# Reading a minibinder's interface with an NYN domain protein

The binder covers a surface of strands, helices and loops on an NYN domain-containing protein from Eubacteriales. This surface combines a nonpolar patch, the target's N-terminus and several polar side chains.

Target sequence: MKKRKVYFVDICNTLADINSELSKMGYQTDVYPCLAPVEIYSEDLFRKAQPIWPCVSLVKKLSESHSIVYLTARDEKMREVTQEWLTAYSLPAGPVVHTNGQLKGSIALELIPAEWIGGAIEDSPQEIEGYRRTIAGIRLLIPDWPHNQGTQGFHIPVFEPEGESNYG

Starting binder, 73 residues: NRRYLDVDEVIEVVKQLVNYLVEPTPETKRGAKRVLRRIQGNPAMMAFVREFLGAFLDEDEIDDFFDRILSDN

This is the structural model for those sequences.
């Protein structure tokens, strides 16, 4: 049996920059929740979302010492486009659980013993609070967006540092 | 259809399998056997379960685990 703990990893606005696409459509994304209509969350939107590279790199690094389980609020009908996206950007292999509106912290504890949980990566203030209330002492990594300011956890960068340049 | 996985079923199936993995008793074996037999006709759920157990077990260990669940011993 492998001796690796599990990291639970969010997809939207943690790995895939959905809010950038919504912002291009004119939706306000610096507050939670974003009020985009449900039909806007289409397969096309999920396909064209760009990776949040600092978070993608972090998850690839974590997968060297942890097993990865993806927890997503995306509708189950998006399973194929979601898997295609993860594969296209070489995200670590791992099962994808579509939560159907249930809190991720509650699902995590039903899936595995708390002792097997290494941590979680999550951008949603509601899910962050749910993790904190249900899993004592959980390590939470939070992509640092305007919509999750003030949430408790380790905020991680979502952009490359300013001043970094690519020159010819 | 085959790729659609109801989250409540995913939770119940994984919970019973992991309960047996963590604490192998006659009671947890019965729960694991019940759910394993229920999903044997569901290729999508079987594939998901094998991928999930792959977080903790190698492929040969998964095969042995299923054999232990289904055995009468």
């Amino acid at each position: 049996m492998k001796k690796r703990k599990v990291y639970f990893v969010d997809i939207c606005n943690t790995l895939a920059d959905i809010n950038s696409e919504l912002s291009k459509m004119g939706y306000q994304t610096d507050v939670y929740p974003c009020l985009a209509p449900v039909e806007i969350y289409s397969e096309d939107l999920f396909r064209k979302a760009q990776p949040i590279w600092p978070c993608v790199s972090l998850v690839k690094k974590l997968s060297e010492s942890h097993s990865i389980v993806y927890l997503t609020a995306r509708d189950e009908k998006m399973r194929e486009v979601t898997q295609e996206w993860l594969t296209a950007y070489s995200l670590p292999a791992g099962p994808v659980v579509h939560t159907n509106g249930q809190l991720k912290g509650s699902i995590a504890l039903e899936l595995i013993p708390a002792e097997w949980i290494g941590g979680a990566i999550e951008d949603s203030p509601q899910e962050i609070e749910g993790y904190r209330r249900t899993i004592a002492g959980i390590r939470l990594l939070i992509p640092d967006w305007p919509h999750n300011q003030g949430t408790q956890g380790f905020h991680i960068p979502v952009f490359e540092p300013e001043g970094e340049s690519n020159y010819g | 259809n085959r790729r659609y996985l109801d989250v409540d079923e995913v939770i119940e199936v994984v919970k019973q399998l992991v309960n047996y993995l963590v604490e192998p008793t006659p009671e947890t074996k019965r729960g694991a056997k019940r759910v394993l037999r229920r999903i044997q006709g569901n290729p999508a759920m079987m594939a998901f379960v094998r991928e999930f157990l792959g977080a903790f077990l190698d492929e040969d260990e998964i095969d042995d685990f299923f054999d232990r669940i289904l055995s009468d011993n």

All structures and effects here are computed predictions, and no binding was measured. Each variant is built on and compared with the template, the best design so far. Replacements are always in the binder.

## A55K

Q: A55, in helix 3, makes a backbone hydrogen bond to target S67. How does lysine fare?

A: Computed binding goes down sharply, and no reliable pose emerges. A long, charged side chain probably cannot fit so close to the target strand.

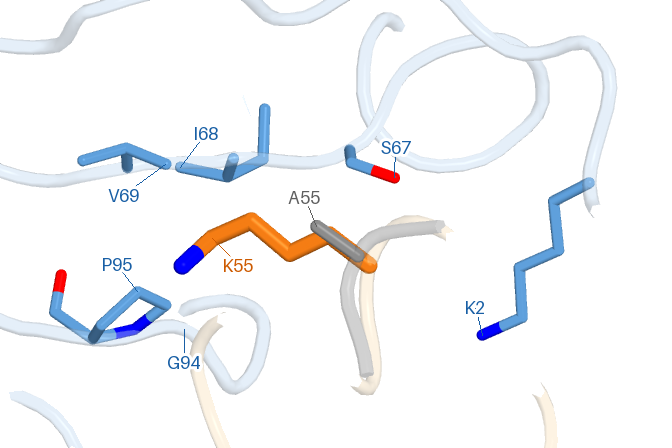
A55K overlaid on the template's pose near target S67, V69 and P95, with the old side chain gray, the new one orange and target residues blue. The close-ups each come from a single predicted structure, whose polar contacts are dashed; some don't hold up in repeat predictions, and the text doesn't count them.

## R3K+K15R

Q: Loop residue R3 touches target E80 and hydrogen-bonds through its backbone to target R79, while K15 grazes target E110. What does swapping these bases do?

A: The predicted effect is neutral. Binder K3 only brushes target E76, while R15 forms a salt bridge with target E110. The loss and gain may cancel.

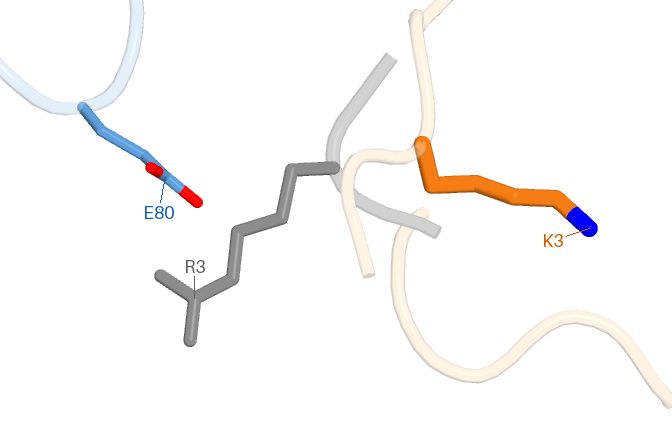
R3K beside target E80.

## F56D

Q: F56, in helix 3, packs against target V6, I112 and W116 and shares a backbone hydrogen bond with target K2. What happens with aspartate?

A: The predicted effect is strongly negative. D56 touches only target K2, and binder L21 and V22 lose contact with target W116 and P113, respectively. This nonpolar site probably penalizes a buried charge.

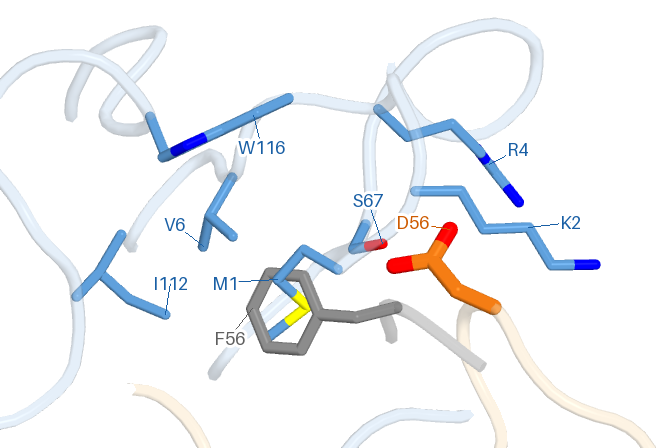
F56D among target K2, V6, I112 and W116.

## V7I+D8N

Q: In helix 1, V7 rests on target H98, T99 and N100, and D8 hydrogen-bonds to target Q102. What follows from these conservative replacements?

A: Computed binding goes up, and this variant becomes the template. I7 touches target T99 and N100, and N8 keeps the hydrogen bond. Extra nonpolar bulk or the removal of a charge could help, but their contributions cannot be separated.

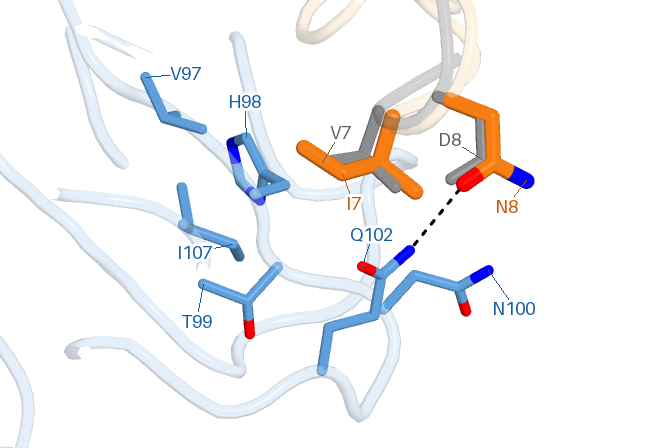
V7I+D8N near target T99, N100 and Q102.

## V22A+E59P

Q: V22, in helix 1, lies against target P113 and W116, while E59, in helix 4, has no lasting target contact. How do alanine and proline fare?

A: The predicted effect is positive, so both are carried forward. A22 and binder V18 contact target W116, and P59 stays clear of the target. Alanine may let helix 1 settle, or proline may stiffen the binder.

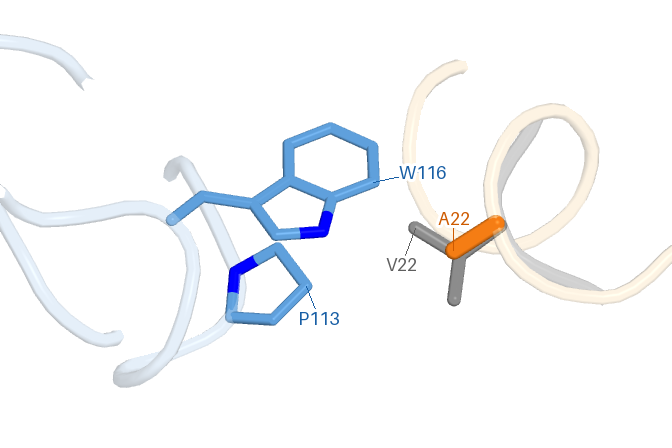
V22A beside target P113 and W116.

## F52W+F56W

Q: F52, in helix 3, contacts target V69, P95, L111 and I112, and F56 contacts target V6, I112 and W116. What do larger rings do?

A: Computed binding goes down steeply. W52 trades target I112 for V97, W56 keeps the old contacts, and binder I7 loses target I107. Together the tryptophans may wedge the interface apart.

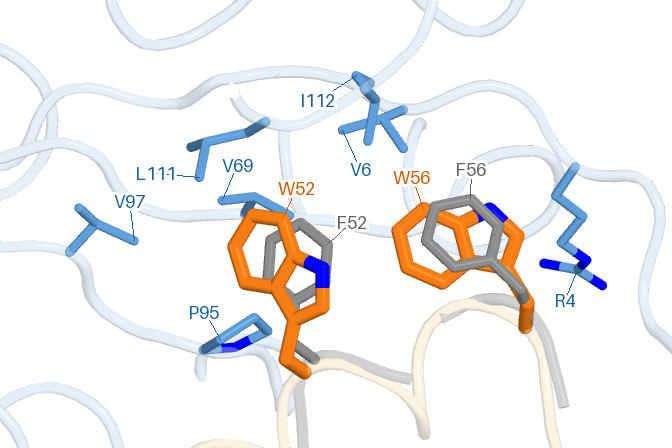
F52W+F56W among target V6, V69, P95, L111 and I112.

## Y4R+E51D

Q: Loop residue Y4 leans on target E76, and E51, in helix 3, on target G94 and P95. Do these replacements matter?

A: Computed binding hardly moves. R4 skims target E76, D51 keeps target P95, and binder R3 loses a salt bridge to target E80. These peripheral contacts seem to tolerate some change.

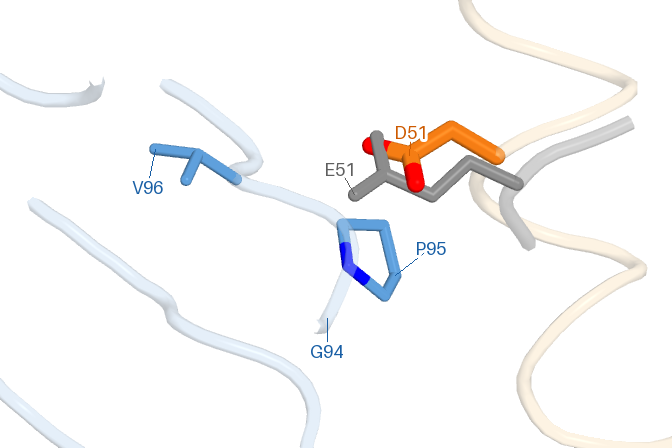
E51D near target G94 and P95.

## F52K+L57V

Q: F52 sits on the nonpolar patch around target V69 and L111, and loop residue L57 touches target M1. What is the result?

A: The predicted effect is severely negative, leaving no dependable pose. Charge in that patch is a plausible cause, though L57V may contribute.

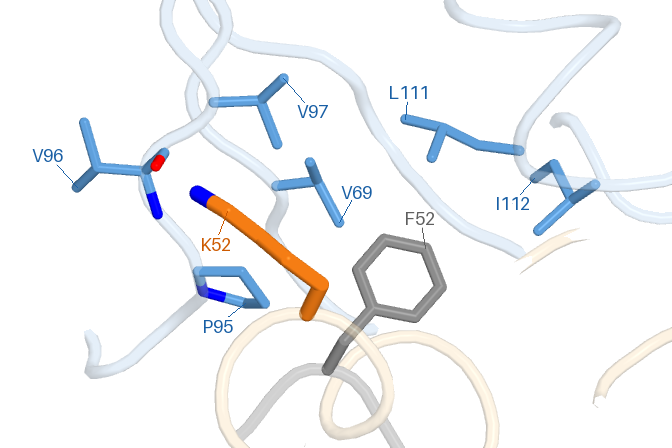
F52K among target V69, P95, L111 and I112.

## G54W

Q: G54, in helix 3, makes a backbone hydrogen bond to target K2. What does adding a large side chain do?

A: Computed binding goes down. The hydrogen bond survives, although the distant salt bridge between binder R3 and target E80 disappears. The contacts offer no clear explanation, but glycine may allow a backbone shape that tryptophan strains.

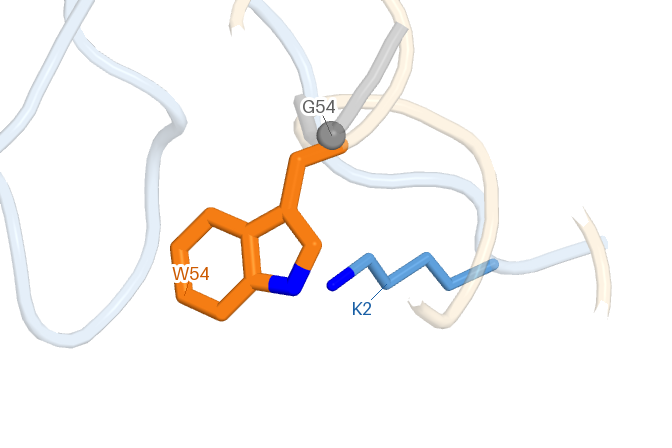
G54W beside target K2.

## F56L

Q: The ring of F56 meets target V6, I112 and W116. How does leucine compare?

A: Computed binding goes up, making this the template. L56 gives up target V6 but keeps I112, W116 and the backbone bond to K2. Taken with the aspartate and tryptophan variants, this suggests the site suits a moderately sized nonpolar group.

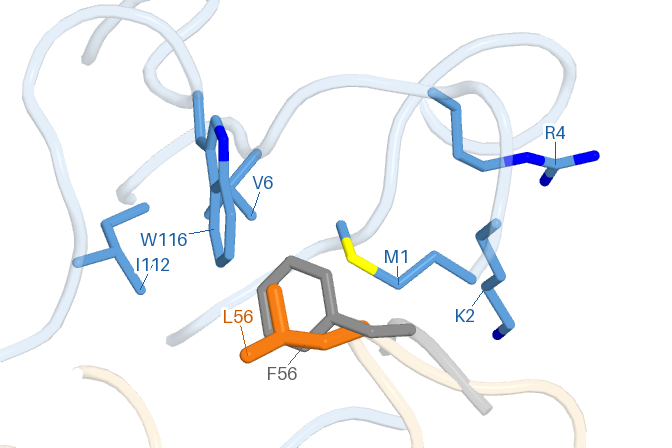
F56L among target K2, V6, I112 and W116.

## L5M+F52S

Q: Loop residue L5 hydrogen-bonds through its backbone to target E76, and F52 covers target V69, P95, L111 and I112. What happens with methionine and serine?

A: A large negative effect is predicted, and the pose becomes uncertain. Serine probably leaves the nonpolar patch unfilled, but its effect is not isolated from L5M.

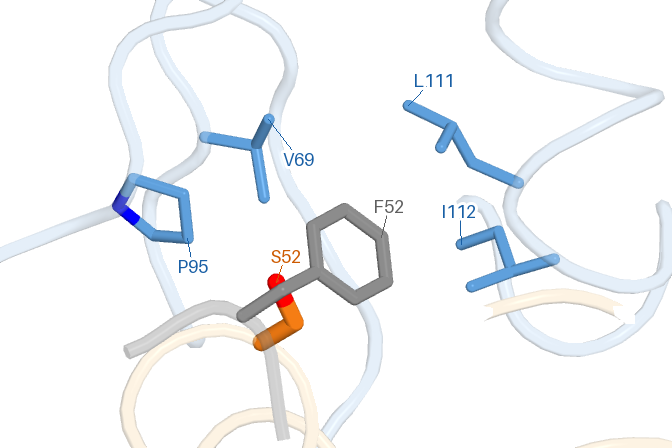
F52S among target V69, P95, L111 and I112.

## A22P

Q: A22 rests against target W116. How does proline fare here?

A: The predicted effect is negative. P22 still touches target W116, so the contacts do not explain the drop. Proline lacks a backbone NH and may distort helix 1.

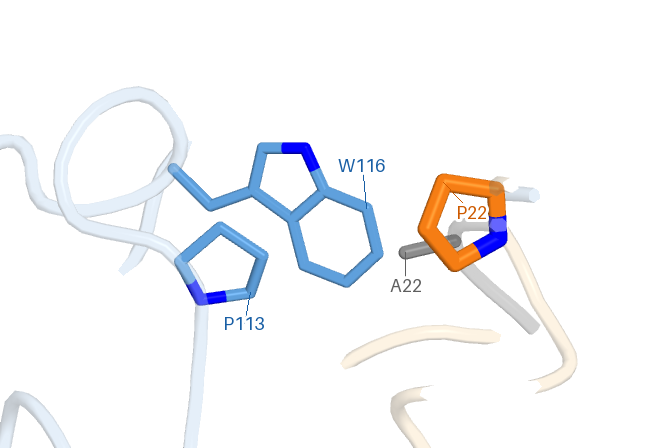
A22P beside target P113 and W116.

## R2S+R3K

Q: In the binder's opening loop, R2 has no persistent target contact, and R3 now only brushes target E76 and R79. What changes?

A: Computed binding stays about level. S2 remains free, while binder K3 forms a salt bridge with target E80. Such an exposed charge pair probably adds little.

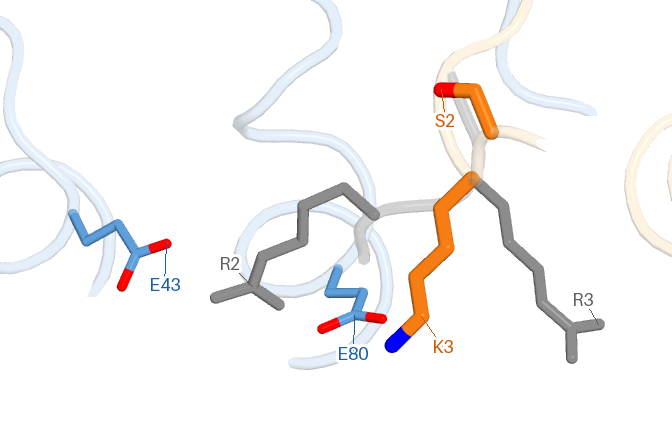
R2S+R3K with target E43 and E80.

## L21Y

Q: L21, in helix 1, touches target M1 and W116. What does tyrosine do?

A: Computed binding goes down. Y21 keeps only target W116. Binder G54 and L56 lose their backbone bonds to target K2, and L56 also loses target I112. The larger ring may displace the target's N-terminus.

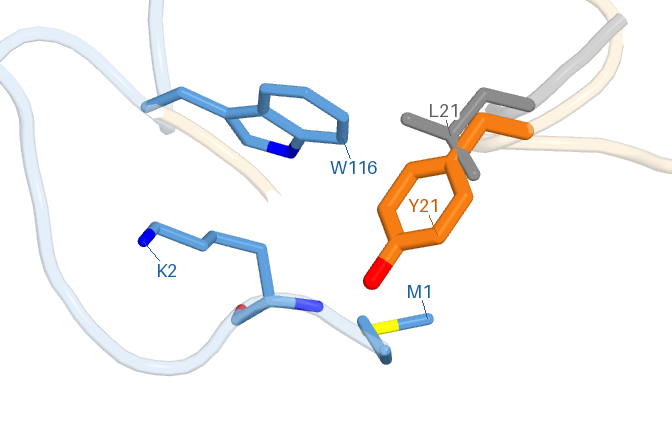
L21Y near target M1, K2 and W116.

## L5A+A22V

Q: L5 has a backbone bond to target E76, and A22 contacts target W116. What follows from shrinking one and restoring valine at the other?

A: The predicted effect is strongly negative. A5 only grazes target E76. V22 regains target P113, but binder V18 loses target I112 and W116. A looser loop, a lifted helix 1 or both could be responsible.

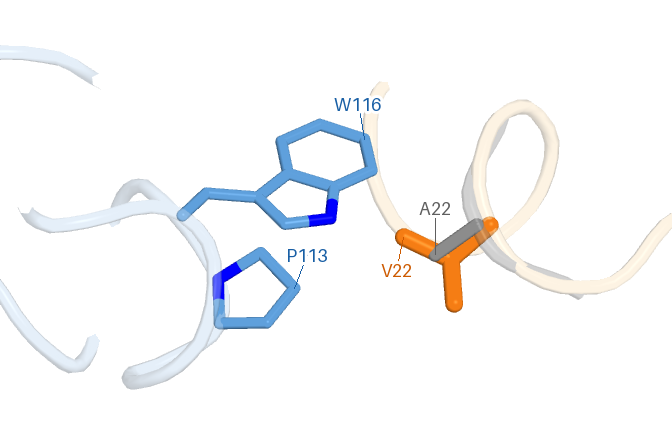
A22V beside target P113 and W116.

## V14M+E51T

Q: V14, in helix 1, packs against target L111, and E51 against target G94 and P95. How does this pair fare?

A: Computed binding goes down. M14 keeps target L111, and T51 keeps only target P95. Aspartate at 51 also lost target G94 without an evident cost, so crowding by methionine or threonine's poorer fit in a helix seems likelier.

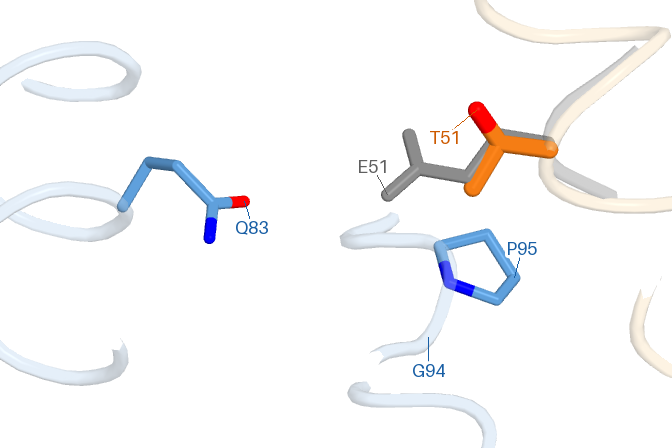
E51T near target Q83, G94 and P95.

## L21D+A22W

Q: L21 and A22 both contact target W116, and L21 also reaches target M1. What do aspartate and tryptophan do?

A: Computed binding goes down substantially. D21 makes a salt bridge with target K3, and W22 touches target P113 and W116. However, binder V18 loses target I112 and W116, and binder G54 loses its bond to target K2. Charge and bulk together probably disrupt close nonpolar packing.

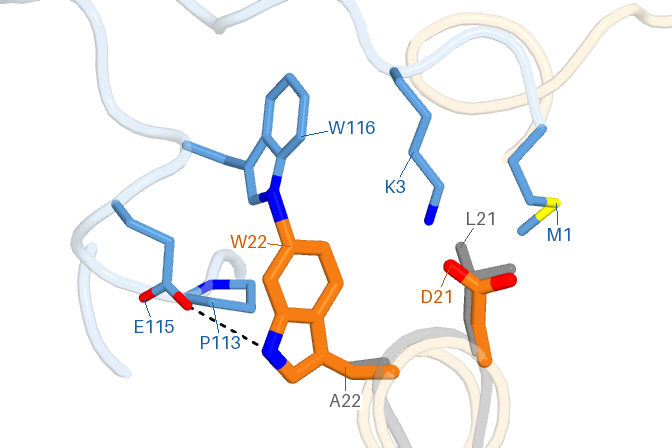
L21D+A22W near target M1, K3, P113 and W116.

## The resulting design

The best design carries V7I+D8N+V22A+F56L+E59P. Its computed binding is far above that of the starting binder, and its interface is predicted with confidence.

Final sequence: NRRYLDINEVIEVVKQLVNYLAEPTPETKRGAKRVLRRIQGNPAMMAFVREFLGALLDPDEIDDFFDRILSDN

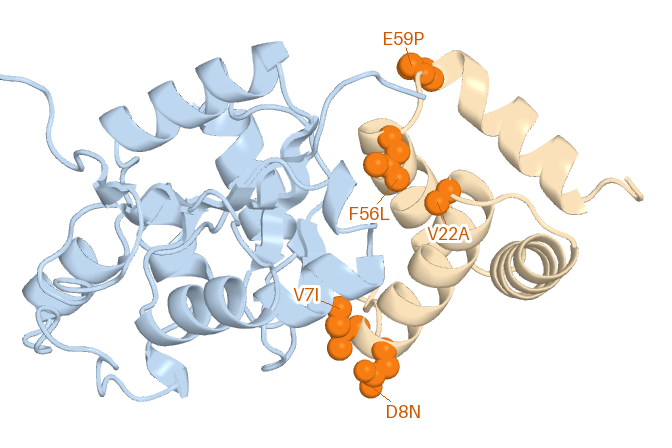
The final complex, with the target pale blue, the binder pale orange and side chains that differ from the start as orange spheres.

## What this target wants

The predictions favor a closely fitted nonpolar center. Binder F52 covers target V69, P95, L111 and I112, with binder F48 alongside, although F52 was only ever replaced together with another residue. Leucine is the best side chain tried at binder position 56, against target I112 and W116. In helix 1, V14, V18, L21 and a small A22 line the target surface from L111 to W116, while the I7 and N8 pair meets the target loop around N100 and Q102.

The predictions also favor keeping binder G54 and A55 small where the backbone bonds to target K2 and S67. Binder positions 2 to 4 appear more tolerant, and new salt bridges bring no clear net gain. Avoid charge at binder positions 55 and 56, large rings at 21 and 54, and proline at 22. Evidence from paired replacements also argues against polar residues at 52 and tryptophans at both 52 and 56.